# Shaping an antibody against a helical patch of YlbF

The starting design is an antibody Fv that sits on a mostly helical surface of YlbF, a cell fate regulator from Anaerobranca.

Target sequence: MNIYDKAYELAKSLKELPEYKEYQRLAEIIKKDSNTLEILLDFRKKNYEIQKMQLAGKTVDPKKIEEGKKLYEIIKLNKYANDFLAMEYRLGKIILDLQRILGESIKMEFPVEDITH

Starting design: VH: EVQLQESGPSLVKPSQTLSLTCSVTGDSRNIYYWSWIRKFPGNKLEYMGYIDTDDDTGYHPSLKSRISITRDTSKNQYYLQLNSVTTEDTATYYCASLSSAVWGAGTTVTVSS VL: DIVLTQSPATLSVTPGDSVSLSCRASQSVNLFLHWYQQKSHESPRLLIKYASILLSGIPSRFSGSGSGTDFTLSINSVETEDFGMYFCQQVYQNPRTFGGGTKLEIK

In silico complex, binder last:
Amino acid sequence: MNIYDKAYELAKSLKELPEYKEYQRLAEIIKKDSNTLEILLDFRKKNYEIQKMQLAGKTVDPKKIEEGKKLYEIIKLNKYANDFLAMEYRLGKIILDLQRILGESIKMEFPVEDITH
Amino acid sequence: EVQLQESGPSLVKPSQTLSLTCSVTGDSRNIYYWSWIRKFPGNKLEYMGYIDTDDDTGYHPSLKSRISITRDTSKNQYYLQLNSVTTEDTATYYCASLSSAVWGAGTTVTVSS
Amino acid sequence: DIVLTQSPATLSVTPGDSVSLSCRASQSVNLFLHWYQQKSHESPRLLIKYASILLSGIPSRFSGSGSGTDFTLSINSVETEDFGMYFCQQVYQNPRTFGGGTKLEIK
Repeated sequence: MNIYDKAYELAKSLKELPEYKEYQRLAEIIKKDSNTLEILLDFRKKNYEIQKMQLAGKTVDPKKIEEGKKLYEIIKLNKYANDFLAMEYRLGKIILDLQRILGESIKMEFPVEDITH
Repeated sequence: EVQLQESGPSLVKPSQTLSLTCSVTGDSRNIYYWSWIRKFPGNKLEYMGYIDTDDDTGYHPSLKSRISITRDTSKNQYYLQLNSVTTEDTATYYCASLSSAVWGAGTTVTVSS
Repeated sequence: DIVLTQSPATLSVTPGDSVSLSCRASQSVNLFLHWYQQKSHESPRLLIKYASILLSGIPSRFSGSGSGTDFTLSINSVETEDFGMYFCQQVYQNPRTFGGGTKLEIK
């Protein structure tokens, strides 16, 4: 079995995860509820704005951080939105664990000169 | 940025179908649902309904029997059809994206004989 | 449908005054209330989402408060460009509904 056959088997196993099934179920419910979808999109947009400033090395405006906290509290009032974010977080951890396993399994060490300027 | 513009007839006769087009220009990739809102004479606003990126719709219950919202993704256009109009459907019609707070300029439709 | 009642219908003020506009819901909408401004011959402009979250680009003299059934839009030191119509909107349950509006006019 070649490496790509194994990759497809892994992908199939990922689709059978309870976390993935629940994530997909919640996504379908949320897509039919524009009010729930709106709060999730507002939260994601705010987090993206904050992350973008952090990656650029800029000081994030404290008002943006406070608005993000308010949006998170509003999400907690909506069970489907809250559960969706919880499943998204759990799936994200699984993906990171798989990336770590692959990275630790293959050592691509090659002798190099220490070239520092 | 994203811009919305309504187009269609300014005058429609009673019992006919009102058909309006919302044309979208700019980067709309972060807009997940599109809605139609109307403003009656006397400044009353009514949320008519929406369509999402999966073509699922939600309509105001009072309009459900005669409203249809559709889209054409290849043209980046969104459509409102309102059947069997009366003079009470005279209003300014707006298309809007609620997630980005973007509104079209509005188009005024008069329903009269 | 959730009915939103805005009061007063008209508010006459002098530039520099501070004002409060009221929106009352027929049943609890928790925090799911938005505020819009509409000036003559313009489209509505979203000011505030979820009772109190001011949109980017909206002047800090605007603020919102309230939860449940009673909501307030406050304008600290009204400017000449603030005159026009103000609408509340609930997004708690479908259909989304608007209030009847408050006209802010120069005294």

Residues are numbered sequentially along each chain, without an antibody numbering scheme. All structures here are computer models, and every effect on binding is predicted from them rather than measured.

The heavy chain meets the target around Lys31, Ser34, Leu37 and Leu41. The light chain covers the hydrophobic Ile39, Leu71, Ile74 and Leu77, and reaches the polar Asn35, Glu38 and Asp42. Each variant is built on and compared with the template, meaning the best design so far.

## The aromatic contacts and their neighbors

Does heavy-chain Tyr33, which rests against the target's Ser34 and Leu37, need its hydroxyl? With Y33F, predicted binding is essentially unchanged. Phenylalanine keeps both contacts, suggesting that the ring does the work here. The template stays as it is.

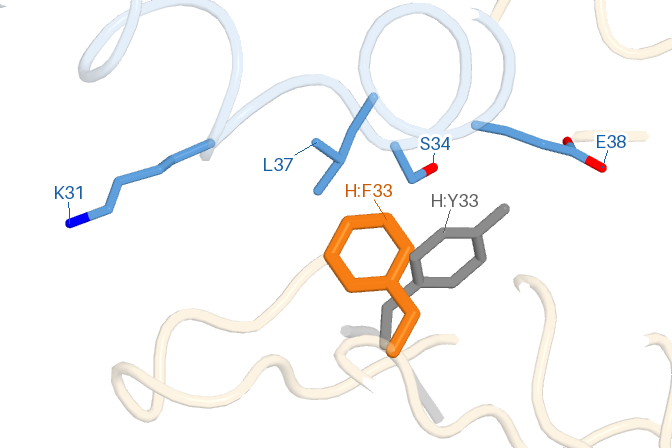
Heavy-chain Y33F near target Lys31, Ser34, Leu37 and Glu38, with the old side chain gray, the new one orange and the target's residues blue. Dashes in these pictures mark polar contacts in a single prediction; some don't hold up in repeat predictions, and the text doesn't count them.

What follows from heavy-chain Y50D with light-chain N30I + Y50L? Heavy-chain Tyr50 touches the target's Ser34, and light-chain Asn30 grazes Leu77. Light-chain Tyr50 lies against Ile39, Asp42, Leu71 and Ile74, hydrogen bonding to Asp42 and the Ile39 backbone. The variant is predicted to weaken binding severely, and no reliable complex emerges. Losing the well-connected light-chain tyrosine is a plausible cause, though three simultaneous substitutions leave that open.

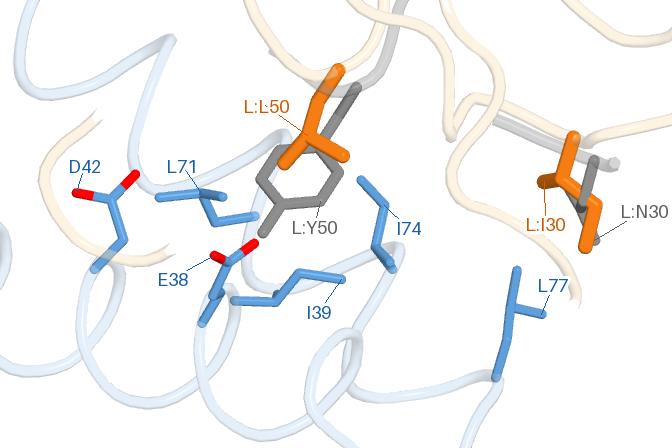
Light-chain Y50L + N30I near target Ile39, Asp42, Leu71, Ile74 and Leu77.

How does heavy-chain L98W fare with light-chain F32R? Leu98, in CDR-H3, just reaches the target's Glu38, while Phe32 rests on Ile74. Predicted binding hardly moves, so neither is kept. Tryptophan settles against Glu38 and Leu41, and arginine still touches Ile74, but light-chain Val91 loses its backbone hydrogen bond to Asn35. Gains and losses may cancel.

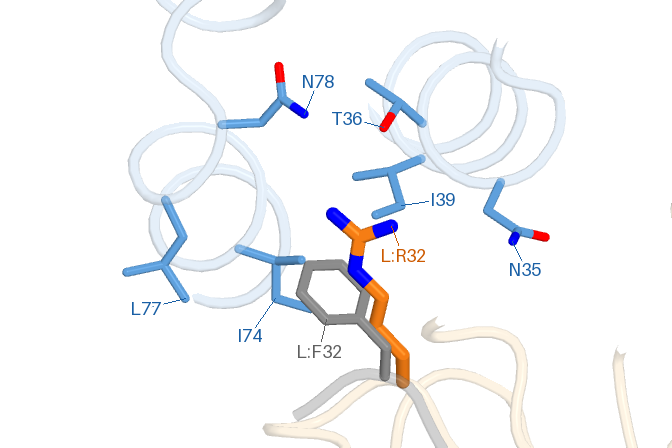
Light-chain F32R near target Asn35, Ile39, Ile74 and Leu77.

What if two light-chain positions become leucine, in Y50L + V91L? Tyr50 spans the target's hydrophobic patch and Asp42, and Val91 bonds to Asn35 through its backbone. The prediction is much weaker binding, with no trustworthy placement of the antibody. Leucine is hydrophobic but has neither tyrosine's flat ring nor its hydroxyl, which may matter at position 50. Crowding at 91 could also contribute.

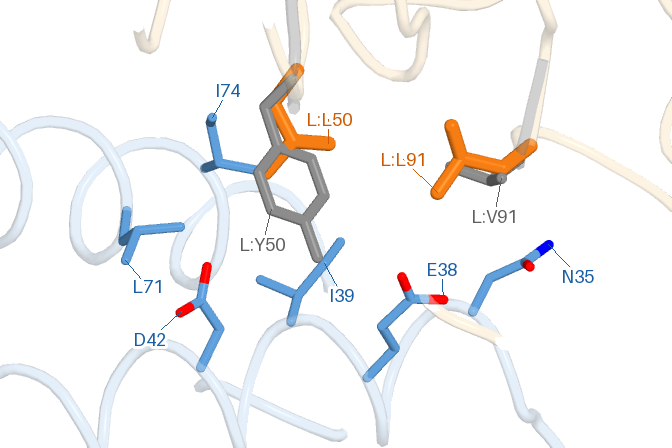
Light-chain Y50L + V91L near target Asn35, Ile39, Asp42, Leu71 and Ile74.

What does light-chain N94S do in CDR-L3, where Asn94 only brushes the target's Ser34 and Asn35? It leaves predicted binding about level and is not adopted. Serine still grazes Asn35, so one small polar residue seems as good as the other at this edge.

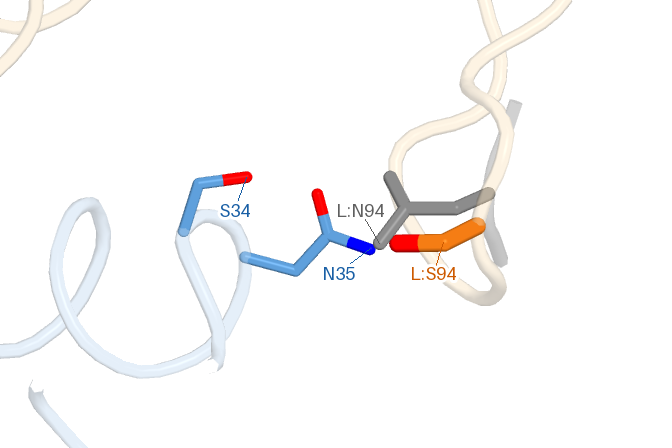
Light-chain N94S beside target Ser34 and Asn35.

How does the interface respond to heavy-chain Y50F + D56N with light-chain Y50K? The heavy-chain residues touch the target's Ser34 and, faintly, Lys32, while light-chain Tyr50 bonds to Asp42 amid hydrophobic neighbors. These substitutions are predicted to weaken binding drastically, and the model finds no dependable arrangement. Lysine could in principle pair with Asp42, but is probably a poor replacement for a ring against Ile39, Leu71 and Ile74. The heavy-chain effects cannot be separated out.

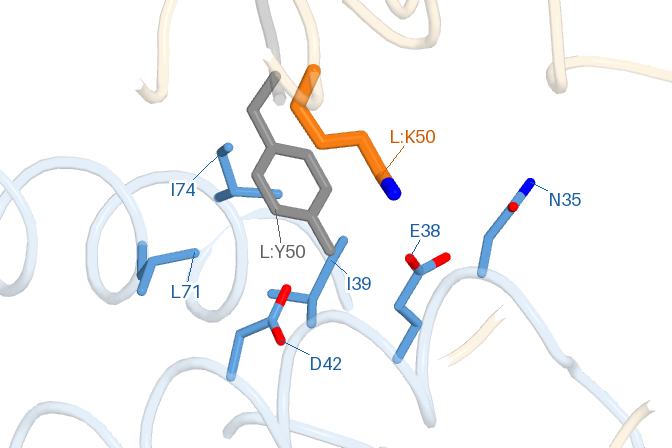
Light-chain Y50K near target Glu38, Ile39, Asp42, Leu71 and Ile74.

And heavy-chain L98D with light-chain Y50L + V91M? Leu98 skims the target's Glu38, Val91 bonds to Asn35, and Tyr50 covers the patch around Ile39. Predicted binding falls sharply, again without a credible complex. Aspartate may repel Glu38, but the feature shared by every such collapse so far is the removal of light-chain Tyr50.

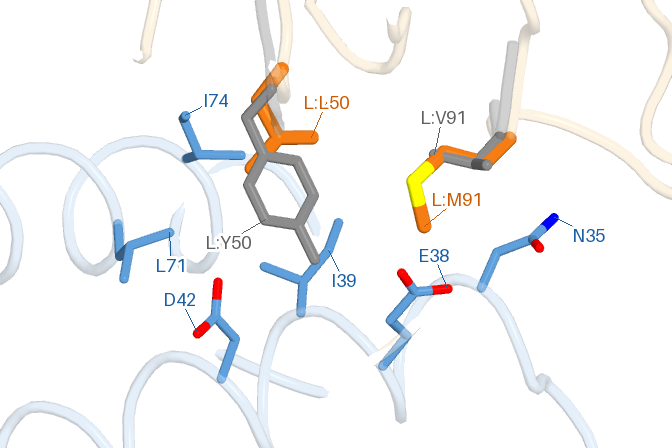
Light-chain Y50L + V91M near target Asn35, Glu38, Ile39, Asp42 and Ile74.

## The second loop of each chain

Heavy-chain Asp52, in CDR-H2, makes only glancing contact with the target's Lys31, so what happens when D52N removes its charge? The substitution is predicted to strengthen binding, and this variant becomes the template. Asn52 hydrogen bonds to the Lys31 backbone, and nearby heavy-chain Asp56 now rests against Lys32. An amide can donate a hydrogen bond to a backbone carbonyl where a charged carboxylate cannot, which likely explains the gain.

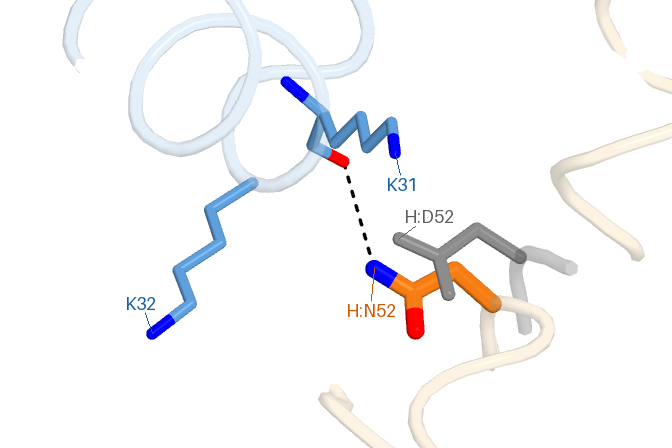
Heavy-chain D52N beside target Lys31 and Lys32.

What does light-chain Y50I do by itself? In this template, Tyr50 still contacts the target's Ile39, Leu71 and Ile74 and bonds to Asp42. This single change is predicted to weaken binding greatly, leaving no convincing bound structure. Here the loss belongs to position 50 alone. Isoleucine, leucine and lysine all lack the hydroxyl-bearing ring that apparently serves the hydrophobic patch and Asp42 at once.

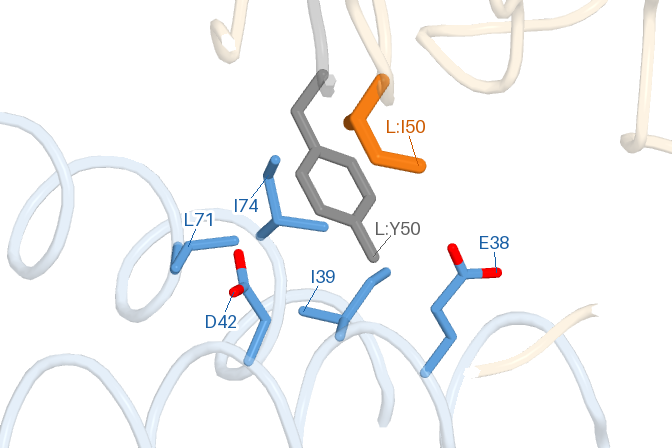
Light-chain Y50I near target Ile39, Asp42, Leu71 and Ile74.

What comes of heavy-chain L98V with light-chain I53F? Leu98 is at the fringe of the target's Glu38, and Ile53 lies along Glu67, Lys70 and Leu71. The predicted effect is negligible, and the template stands. Valine grazes Ser34 and Glu38, while phenylalanine adds Ile74 to its contacts. However, light-chain Phe32 loses Ile39 and light-chain Lys49 no longer nestles against Asp42, so the added bulk may merely redistribute contact.

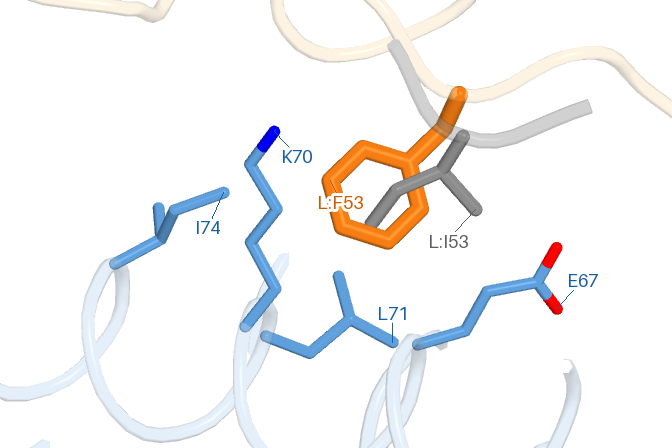
Light-chain I53F near target Glu67, Lys70, Leu71 and Ile74.

What about light-chain I53L + Y92V? Ile53 has those same three target neighbors, and Tyr92 scarcely reaches Asn35. Together the substitutions are predicted to strengthen binding, and both enter the template. Leu53 keeps Glu67 and Leu71 but leaves Lys70, Val92 remains marginal, and light-chain Lys49 gains close contact with Glu38. A better seat for that lysine may help, but the contacts explain little and neither substitution can claim the credit.

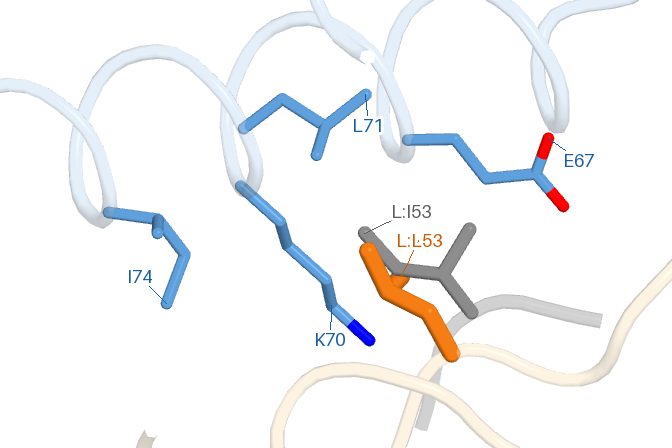
Light-chain I53L near target Glu67, Lys70, Leu71 and Ile74.

## Around Asn35 and the hydrophobic patch

How do smaller side chains fare in light-chain F32I + V91T + R96S? Phe32 now covers the target's Ile39, Ile74 and Leu77, and Val91 brushes Asn35 and Glu38. Arg96 hydrogen bonds to Asn35 and forms a salt bridge with Glu38. The combination is predicted to weaken binding and is set aside. Thr91 makes a backbone bond to Asn35, but Ile32 retains only Ile74 and Ser96 has no lasting contact. Light-chain Leu31 also loses Leu77, and heavy-chain Asp54 nears the like-charged Glu28. Reduced hydrophobic cover and the missing salt bridge probably both count.

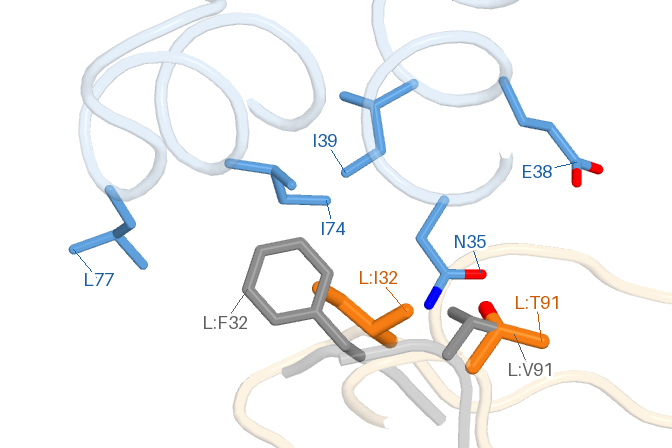
Light-chain F32I + V91T near target Asn35, Glu38, Ile39, Ile74 and Leu77.

What happens when heavy-chain Y33F joins light-chain V29I + N30Q? By now Tyr33 touches the target's Leu37 and bonds to the Lys31 backbone, Asn30 rests on Leu77, and Val29 makes no consistent contact. Binding is predicted to strengthen, and all three are carried forward. Phe33 lies along Lys31, Lys32, Asp33, Ser34 and Leu37, and heavy-chain Tyr32 gains Leu37. Gln30 keeps Leu77 and Ile29 stays off the target, while a few contacts elsewhere disappear. The ring's broader fit may help, but Y33F alone was neutral earlier, so the gain could depend on its companions or on the changed template.

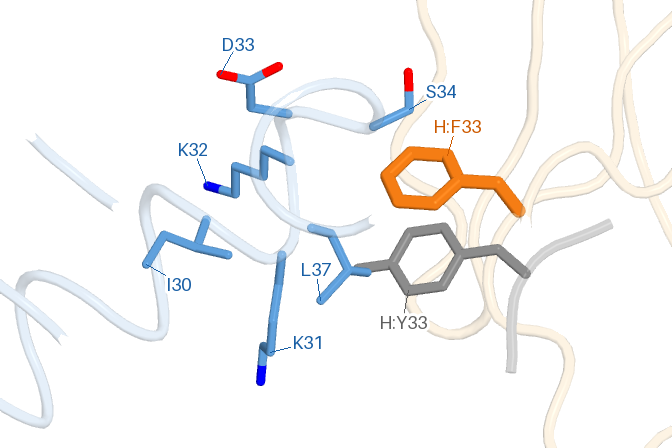
Heavy-chain Y33F along target Lys31, Lys32, Asp33, Ser34 and Leu37.

What is the effect of light-chain F32Y + V91S + N94I? Phe32 contacts the target's Ile39, Ile74 and Leu77, while Val91 grazes Asn35 and Asn94 skims Asp33 through Asn35. The variant is predicted to weaken binding substantially. Ser91 gains a backbone bond to Asn35 and Ile94 remains peripheral, but Tyr32 keeps only Ile74. Light-chain Gln30 loses Leu77, and heavy-chain Phe33 loses Lys32 and Asp33. A hydroxyl at 32 may fit this patch poorly and shift the antibody, though the other substitutions could share responsibility.

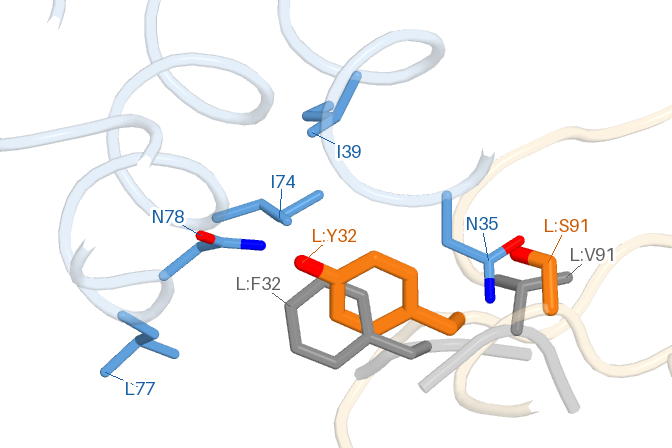
Light-chain F32Y + V91S near target Asn35, Ile39, Ile74 and Leu77.

## Supporting positions and charged contacts

Do heavy-chain A101G and light-chain L55M matter, when neither Ala101 nor Leu55 holds a contact with the target? Predicted binding stays much the same, and the template is retained. The new residues also stay clear of the target, which probably accounts for the flat response.

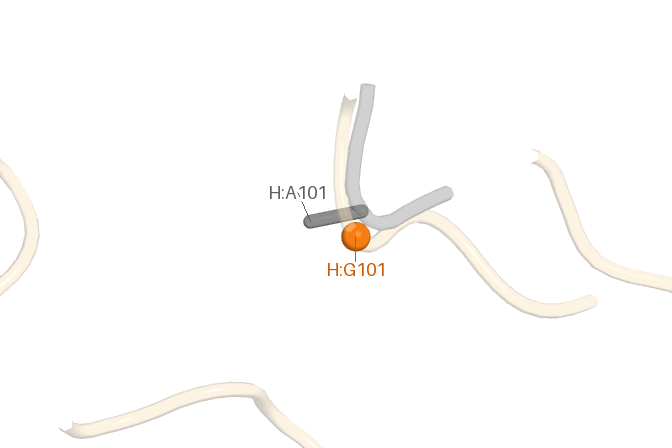
Heavy-chain A101G, with no target residue close enough to be drawn.

What results from heavy-chain N52R + D56E with light-chain K49Y? Asn52 bonds to the target's Lys31 backbone, Asp56 rests on Lys32, and the framework residue Lys49 forms salt bridges with Glu38 and Asp42. The set is predicted to weaken binding by a wide margin. Arg52 preserves the backbone bond, but Glu56 loses its hold and Tyr49 only brushes Lys46, Glu67 and Leu71. Heavy-chain Phe33 and Tyr50 lose Lys32, and heavy-chain Asp54 loses its salt bridge to Lys31. Broken charge pairs on both chains are the likely reason, although no one substitution is isolated.

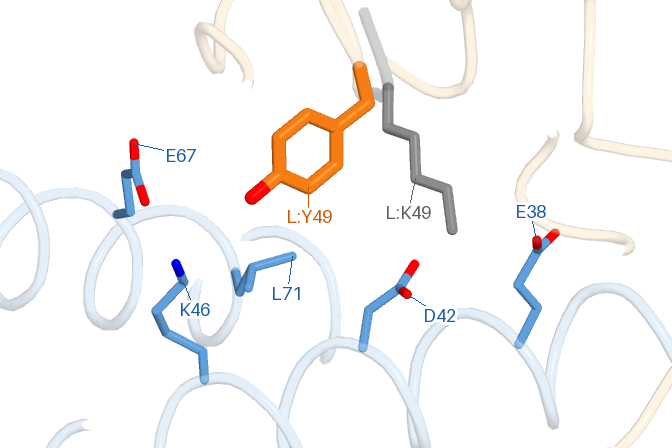
Light-chain K49Y near target Glu38, Asp42, Lys46, Glu67 and Leu71.

## What the target asks of a binder

The best design carries heavy-chain Y33F + D52N and light-chain V29I + N30Q + I53L + Y92V. Its interface is modelled with confidence, and it is predicted to bind far more strongly than the starting design.

Final design: VH: EVQLQESGPSLVKPSQTLSLTCSVTGDSRNIYFWSWIRKFPGNKLEYMGYINTDDDTGYHPSLKSRISITRDTSKNQYYLQLNSVTTEDTATYYCASLSSAVWGAGTTVTVSS VL: DIVLTQSPATLSVTPGDSVSLSCRASQSIQLFLHWYQQKSHESPRLLIKYASLLLSGIPSRFSGSGSGTDFTLSINSVETEDFGMYFCQQVVQNPRTFGGGTKLEIK

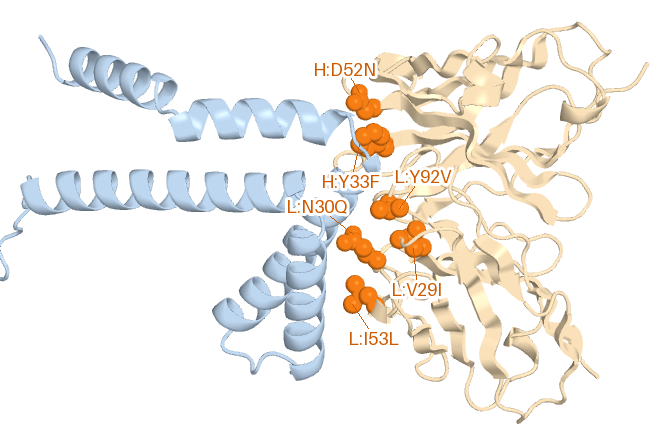
The whole final complex, with the target pale blue, the binder pale orange and side chains that differ from the start as orange spheres.

Above all, the predictions favor tyrosine at light-chain 50, with its ring against the target's Ile39, Leu71 and Ile74 and a hydrogen bond to Asp42. Light-chain Leu31, Phe32 and Leu53 extend that hydrophobic cover. They also favor positive partners for the target's Glu38 and Asp42, supplied by light-chain Lys49 and Arg96, though this evidence comes from combined substitutions.

On the heavy chain, the favored pattern is an aromatic ring at 33 along the target's Lys31 to Leu37 stretch, asparagine at 52 for the Lys31 backbone, and aspartates at 54 and 56 beside Lys31 and Lys32. Peripheral positions such as heavy-chain 101 and light-chain 55 appear to offer little. The changes to avoid are replacing light-chain Tyr50 with an aliphatic or basic residue, giving up the salt bridges, and thinning contact across the hydrophobic patch.